# Varying a minibinder against a PTS EIIB type-3 domain-containing protein

The target is a PTS EIIB type-3 domain-containing protein from Bacillota.

Target sequence: MNIYLFCSGGFSTSLLAQNMKNEFNKQGYDDIEVEAYDYGSLDDVVEDADLILLAPQIAWVKNDVNEEYPEKKVMVMEMTDFGSMNGERMVNKIKESLGI

Starting binder sequence: PRMTDEDIDEQMQDAFAFAEEQAKLYPEHAEEYERLIEEGRAARSREEKLEILREMLRLMEENAASPEEREFLRELLEVVLRQ

In silico complex, binder last:
Amino acid sequence: MNIYLFCSGGFSTSLLAQNMKNEFNKQGYDDIEVEAYDYGSLDDVVEDADLILLAPQIAWVKNDVNEEYPEKKVMVMEMTDFGSMNGERMVNKIKESLGI
Amino acid sequence: PRMTDEDIDEQMQDAFAFAEEQAKLYPEHAEEYERLIEEGRAARSREEKLEILREMLRLMEENAASPEEREFLRELLEVVLRQ
């Protein structure tokens, strides 16, 4: 399962993506990849995404992404999900949303 | 414009939630966060909302708990400054 986290072009989300992957592994999910991409790369990588995760700084593009890729599941990371940087809050939200 | 009025309203609601958590972590700033939330809820024009949102994000950046959180808040502030 590929979770692709999109941001506005900084490197700040790479650590969070790694922490989310580590948290999934800790919870017993060994087959989940979490990768950070710049939003400008969305069209290039989206085919392989099982979940599109939008960072708070680009949350406002959600409707555009939903319209362009209606078959893809899209979630928005809230600022409170980012605050601890350990990824646990976002991982738990994803698990509930996906029923895993 | 890139963000609609609805997008700005959604961003402000997210920022209010984060500010409430920040007020608990930093009681010395709680009154300032509460004031900004009240002003943001009362704001009617796009420019008033953007000004409050920028002010909240600046305070959050000053109090960021890590370099990664600070970088994220700065990036978000830059998006809002361009609106």
């Amino acid at each position: 399962m590929n979770i692709y986290l999109f941001c506005s072009g900084g490197f700040s989300t790479s650590l969070l993506a790694q922490n989310m992957k580590n948290e999934f592994n800790k919870q017993g999910y060994d087959d989940i990849e979490v990768e950070a991409y710049d939003y400008g790369s969305l069209d290039d990588v989206v085919e392989d995404a099982d979940l599109i995760l939008l960072a708070p700084q680009i949350a406002w593009v959600k409707n555009d992404v939903n319209e362009e890729y209606p078959e893809k599941k899209v979630m928005v990371m809230e600022m409170t999900d980012f605050g601890s940087m350990n990824g646990e809050r976002m991982v738990n939200k994803i698990k509930e949303s996906l029923g895993i | 414009p890139r963000m609609t009025d609805e997008d700005i309203d959604e961003q402000m609601q997210d920022a209010f939630a984060f500010a409430e958590e920040q007020a608990k972590l930093y009681p010395e700033h709680a009154e300032e966060y509460e004031r900004l939330i009240e002003e943001g809820r009362a704001a009617r024009s796009r420019e008033e909302k953007l000004e409050i949102l920028r002010e909240m994000l600046r305070l959050m950046e000053e109090n960021a708990a890590s370099p990664e959180e600070r970088e994220f808040l700065r990036e978000l502030l830059e998006v809002v400054l361009r609106q």

Every structure and every effect on binding described here is computed, not measured.

## Variant 1: Asp14→Met and Glu75→Tyr

The binder's Asp14, in helix 1, lies against the target's Met79 and similarly charged Glu78, and hydrogen-bonds to the Met79 backbone. Glu75, in helix 4, hydrogen-bonds to the target's Gln57.

For this binder, the two swaps are predicted to hinder binding severely. No reliable placement on the target emerges, so there are no new contacts to read. Losing the original hydrogen bonds may matter, but neither swap can be singled out. The starting design remains the incumbent, the best design so far.

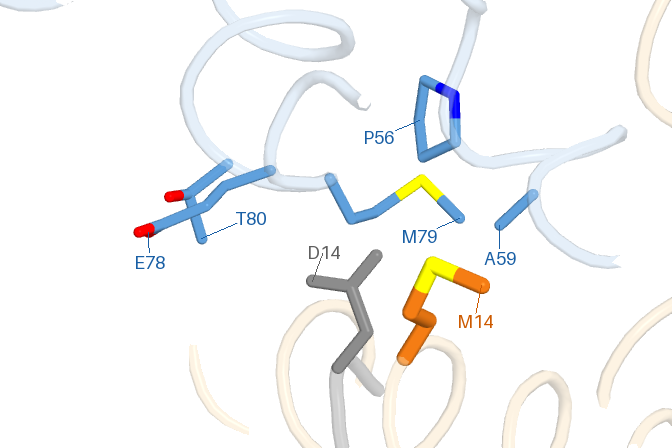
Asp14→Met near the target's Glu78, Met79 and Thr80, with the old side chain gray, the new one orange and target residues blue. Only one of the repeated predictions is pictured each time, with dashes for its possible hydrogen bonds; the description keeps to bonds found in a majority of the models.

## Variant 2: Asp7→Tyr and Phe72→Trp

The binder's Asp7, in helix 1, rests on the target's Trp60. Phe72, in helix 4, meets the target's Pro56, Gln57, Met79 and Phe82.

The predicted outcome for engagement of the target is a large loss, and the incumbent stays. The binder shifts: Tyr7 reaches the target's Pro56, Ala59, Val76 and Met77 backbone, while Trp72 moves to Ser12, Thr13, Leu16, Phe82, Gly83 and Met85. The binder's Asp14 and Phe18 both lose the target's Met79. One or both larger rings may not fit the original arrangement.

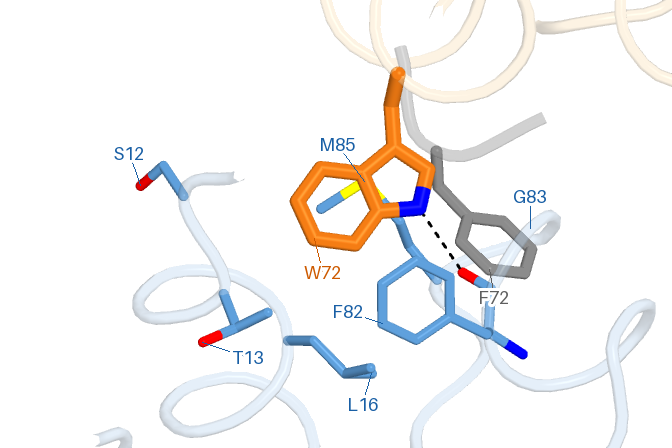
Phe72→Trp with the target's Ser12, Thr13, Leu16, Phe82, Gly83 and Met85, the old binder laid onto the new pose.

## Variant 3: Pro1→Ser

Pro1, in the binder's opening loop, has no persistent contact with the target.

With this swap, the modelled association is on par with the incumbent's, and Pro1 is kept. Ser1 only grazes the target's Trp60, so the chain end probably contributes little.

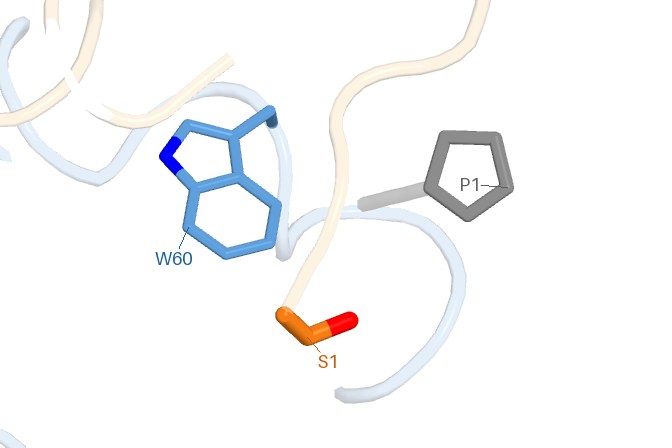
Pro1→Ser beside the target's Trp60, the old binder laid onto the new pose.

## Variant 4: Asp14→Gln and Glu71→Phe

The binder's Asp14 sits against the target's Glu78 and bonds to the Met79 backbone. Glu71, in helix 4, brushes the target's Phe11 and Ser12.

Together the swaps are predicted to hinder binding, and neither is kept. Gln14 preserves the backbone bond without the like-charge pairing, and Phe71 meets the target's Gly10. However, the binder's Glu68 loses the target's Met85, and Phe72 loses Gln57. Any benefit from removing the repulsion may be outweighed by a less well seated helix 4.

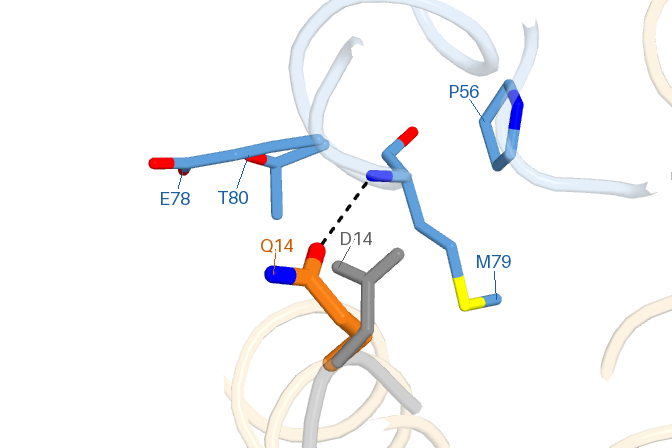
Asp14→Gln with the target's Pro56, Glu78, Met79 and Thr80.

## Variant 5: Phe18→Trp and Leu57→His

The binder's Phe18, in helix 1, covers the target's Met79 and Thr80. Leu57, in helix 3, only just reaches Met79.

The computed outcome is a large loss of engagement, leaving the incumbent in place. The complex has no dependable predicted arrangement. Tryptophan could be too bulky, or polar histidine could disturb the binder's own core, but this variant cannot separate the two.

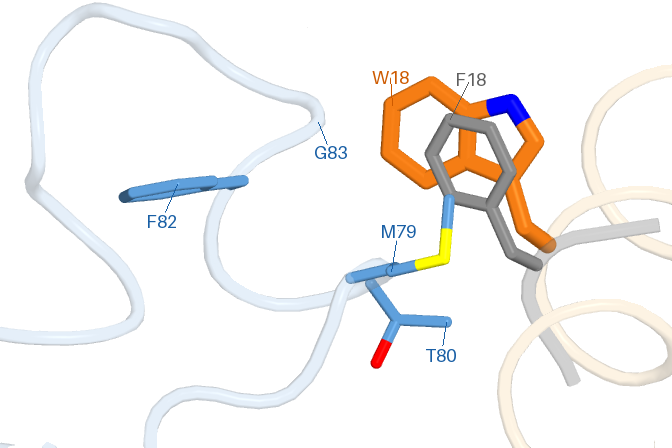
Phe18→Trp near the target's Met79, Thr80, Phe82 and Gly83.

## Variant 6: Leu73→Phe

The binder's Leu73, in helix 4, makes marginal contact with the target's Met79.

For the binder carrying this swap, the predicted association is disfavored relative to the incumbent, so leucine stays. Phe73 remains just as marginal, and the binder's Ala15 gains contact with Met79. These contacts do not explain the loss.

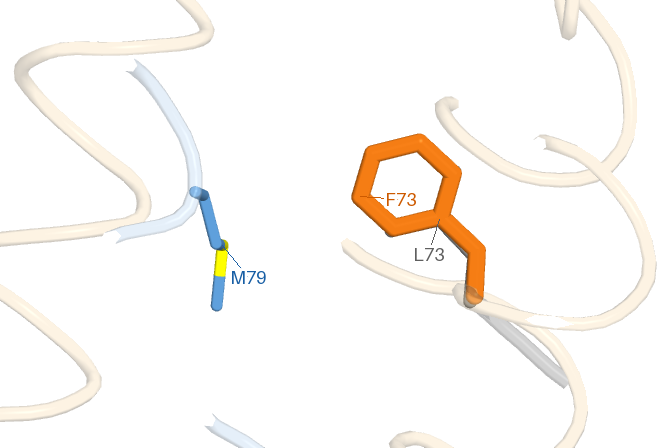
Leu73→Phe beside the target's Met79.

## Variant 7: Phe18→Tyr

The ring of the binder's Phe18 lies over the target's Met79 and Thr80.

This swap is predicted to help binding, and the variant becomes the incumbent. Tyr18 meets the same residues, so the contacts do not account for the gain. Possibly the ring preserves the fit against methionine while the hydroxyl suits the more polar surroundings of Thr80.

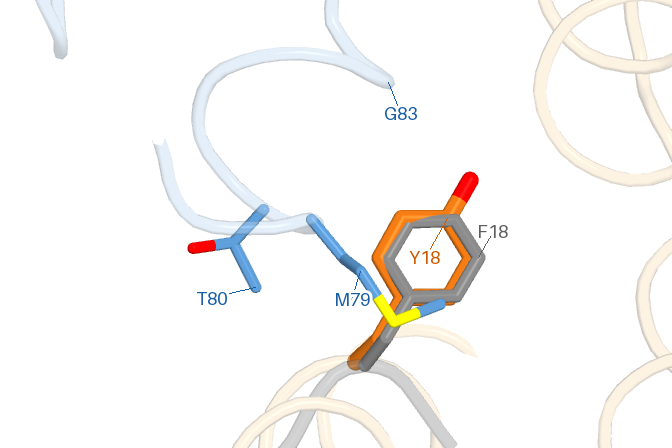
Phe18→Tyr with the target's Met79, Thr80 and Gly83.

## Variant 8: Tyr18→Ser

The binder's Tyr18 now supplies the ring over the target's Met79 and Thr80.

The expected outcome for engagement is a large loss, and tyrosine is retained. With Ser18, the binder finds no convincing position on the target. Serine offers a hydroxyl but little surface, which suggests that the ring's size and reach are important.

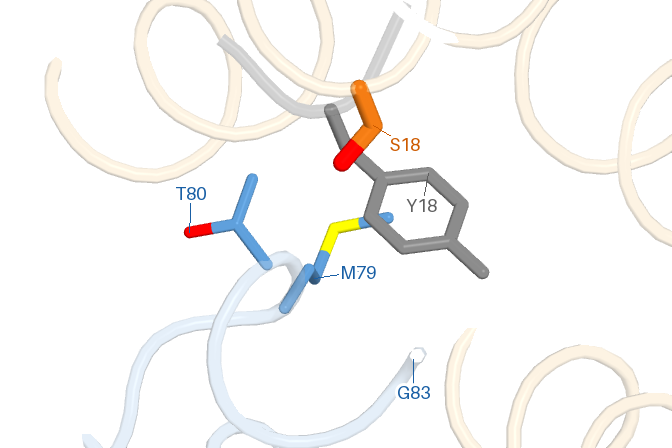
Tyr18→Ser near the target's Met79, Thr80 and Gly83.

## Variant 9: Tyr18→Asp and Glu68→Lys

The binder's Tyr18 contacts the target's Met79 and Thr80. Glu68, in helix 4, touches the target's Ser12, Leu15 and Met85, with a backbone hydrogen bond to Ser12.

The modelled association is strongly disfavored relative to the incumbent, and both swaps are dropped. Again no trustworthy complex forms. Removing the ring was very costly in variant 8 and could be enough here, so little can be concluded about Lys68.

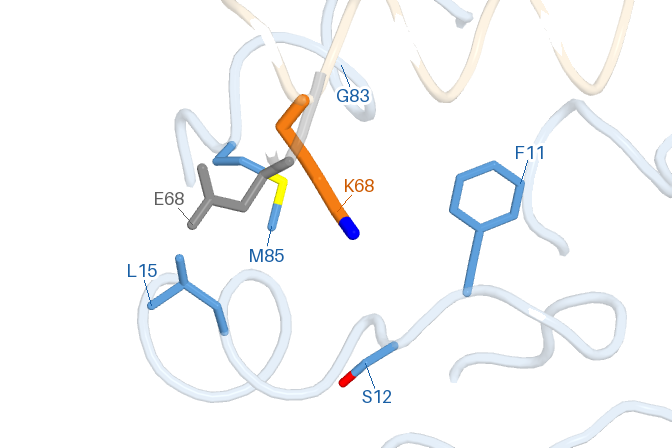
Glu68→Lys near the target's Phe11, Ser12, Leu15 and Met85.

## Variant 10: Asp14→Tyr

The binder's Asp14 holds the target's Met79 backbone despite the nearby negative charge of Glu78.

This swap is predicted to hinder binding greatly, so aspartate stays. Tyr14 touches the target's Val76 and Met79 but lacks the backbone bond, and the binder's Glu71 loses its bond to the target's Ser12 backbone. A compact hydrogen-bonding side chain seems more valuable here than added surface or relief from repulsion.

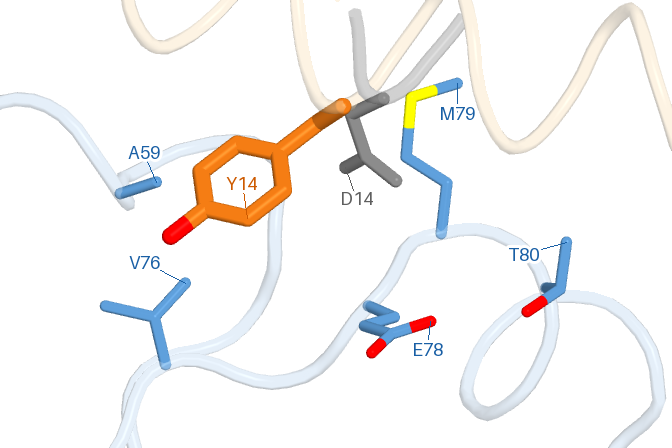
Asp14→Tyr with the target's Ala59, Val76, Glu78 and Met79.

## Variant 11: Asp7→Thr

The binder's Asp7 lies against the ring of the target's Trp60.

The predicted outcome for engagement is a loss, and the incumbent is unchanged. Thr7 still meets Trp60, but across the interface the binder's Glu68 leaves the target's Met85 and Glu71 loses a hydrogen bond to Ser12. The swap may subtly alter how the binder sits, though the local contacts give no reason.

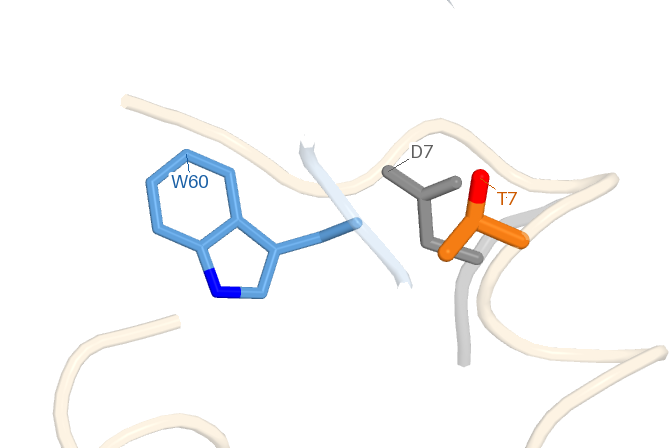
Asp7→Thr beside the target's Trp60.

## Variant 12: Ala17→Gly and Phe72→Met

The binder's Ala17, in helix 1, skims the target's Thr80. Phe72 sits among the target's Pro56, Gln57, Met79, Phe82 and Gly83.

The computed association is favored over the incumbent's, and both swaps are carried forward. Gly17 still skims Thr80, and Met72 keeps the ring's partners. Elsewhere in helix 4, Glu69 gains the target's Gly83, Glu75 settles against Gln57 and Leu76 reaches Pro56, although Glu68 loses Leu15. Flexible methionine may let the helix fit more closely, but the two swaps are not separated here.

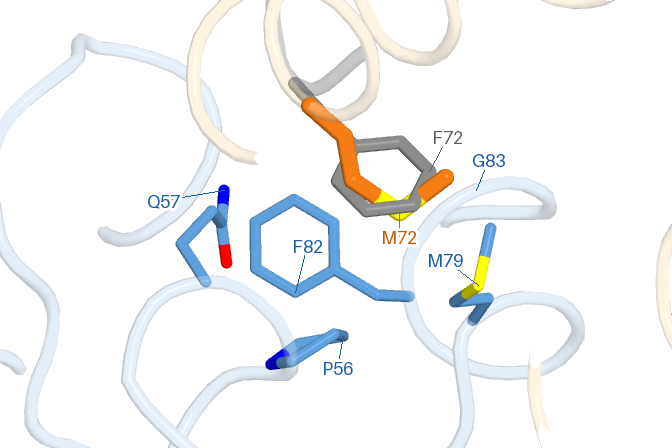
Phe72→Met among the target's Pro56, Gln57, Met79, Phe82 and Gly83.

## Variant 13: Gln11→Met and Glu68→Val

The binder's Gln11, in helix 1, lightly touches the target's Pro56 and Met79. Glu68 rests on the target's Ser12 and Met85.

The pair is predicted to help binding and joins the incumbent. Met11 grazes the target's Trp60 and Met79, while Val68 keeps Ser12 and Met85 and adds Phe82. The binder's Ala15 gains Met79, and Glu71 loses a hydrogen bond to Ser12. Nonpolar side chains plausibly suit these largely hydrophobic surroundings, though neither swap earns the credit alone.

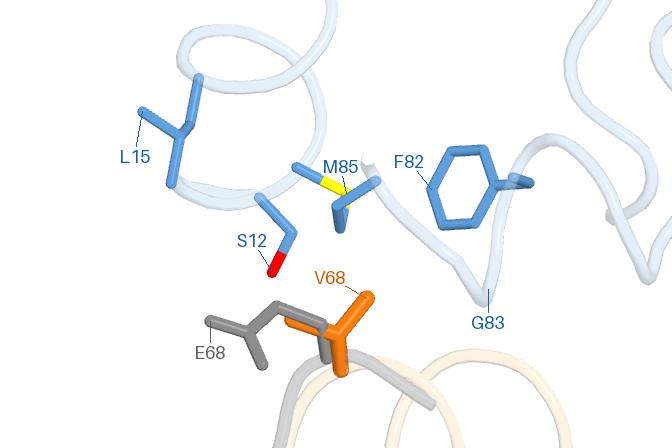
Glu68→Val with the target's Ser12, Leu15, Phe82 and Met85.

## Variant 14: Met72→Phe

The binder's Met72 lies against the target's Gln57, Met79, Phe82 and Gly83.

The modelled outcome of restoring phenylalanine is a large loss, so methionine stays. Phe72 keeps those partners and adds Pro56, but the binder's Glu75 no longer rests against the target's Gln57. This single swap shows that methionine is preferred in the current design, perhaps because it adapts where a rigid ring cannot.

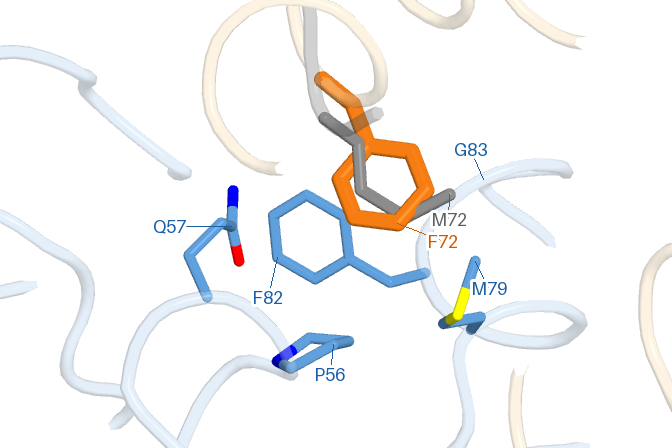
Met72→Phe among the target's Pro56, Gln57, Met79, Phe82 and Gly83.

## Variant 15: Arg2→Ile and Asp7→Met

Arg2, in the binder's opening loop, has no lasting target contact. Asp7 leans on the target's Trp60.

The predicted association is disfavored relative to the incumbent, and neither swap is kept. Ile2 also stays clear of the target, while Met7 touches Trp60 and Asn63. The binder's Met72 gains the target's Pro56, and Val68 loses Ser12. These changes offer no clear explanation for the loss.

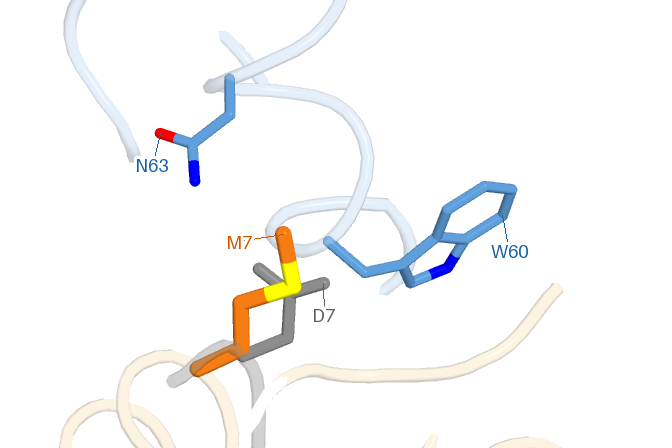
Asp7→Met with the target's Trp60 and Asn63.

## Variant 16: Asp14→Glu and Glu75→Met

The binder's Asp14 bonds to the target's Met79 backbone beside Glu78. Glu75 hydrogen-bonds to the target's Ser8 and Gln57.

These swaps are predicted to hinder binding severely, and the incumbent stands. Glu14 keeps both the backbone bond and the like-charge pairing, while Met75 touches Ser8 and Gln57 without hydrogen bonds. The binder's Met72 gains the target's Pro56, but Ala15 loses Met79, and the salt bridges from binder Glu10 to target Lys62 and binder Glu21 to target Arg89 disappear. The longer Glu14 may displace helix 1, or the bonds lost at position 75 may be decisive.

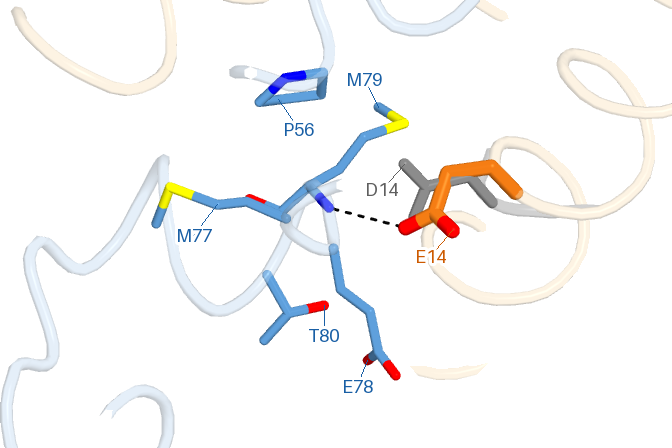
Asp14→Glu with the target's Pro56, Met77, Glu78, Met79 and Thr80.

## What the predictions favor

The best design is variant 13, carrying Gln11→Met, Ala17→Gly, Phe18→Tyr, Glu68→Val and Phe72→Met. Its predicted binding is far better than the starting design's, and its interface is modelled with confidence.

Final binder sequence: PRMTDEDIDEMMQDAFGYAEEQAKLYPEHAEEYERLIEEGRAARSREEKLEILREMLRLMEENAASPVEREMLRELLEVVLRQ

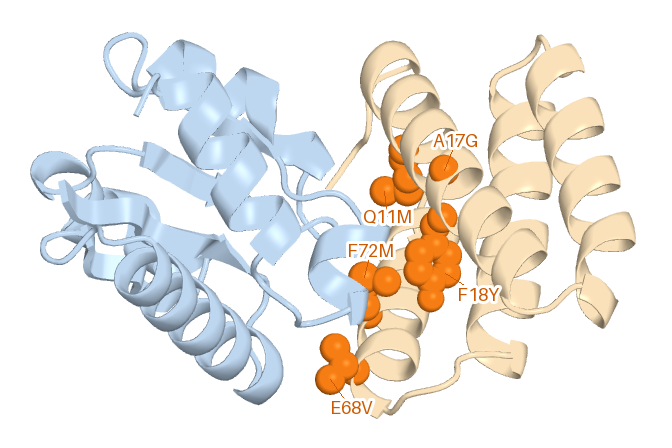
The final complex, with the target pale blue, the binder pale orange and side chains that differ from the start as orange spheres.

The predictions favor enclosing the target's Met79 between binder helices 1 and 4, using Asp14, Ala15, Tyr18, Met72 and Leu76. Position 18 does best with a tyrosine ring over the target's Met79 and Thr80. Position 72 prefers flexible, nonpolar methionine to phenylalanine beside the target's Gln57, Phe82 and Gly83. A small hydrophobic residue at 68 appears to suit the target's Phe82 and Met85, although valine was tested only alongside Met11.

Around this core, the favored design keeps polar anchors: binder Asp14 to the target's Met79 backbone, Glu75 to Ser8 and Gln57, and salt bridges from Glu10 to Lys62 and Glu21 to Arg89. The target's Trp60 is covered by the binder's Pro1, Met3, Asp7 and Val79. Every variant replacing Asp7, Asp14 or Glu75 fares worse, though many carry a second swap and Glu75 is never changed alone.

The predictions argue against small side chains at binder position 18, aromatic rings at 14 and 72, and phenylalanine at 73. They also caution against replacing Asp14 merely because it sits near a like charge, or assuming that an added contact will improve predicted binding.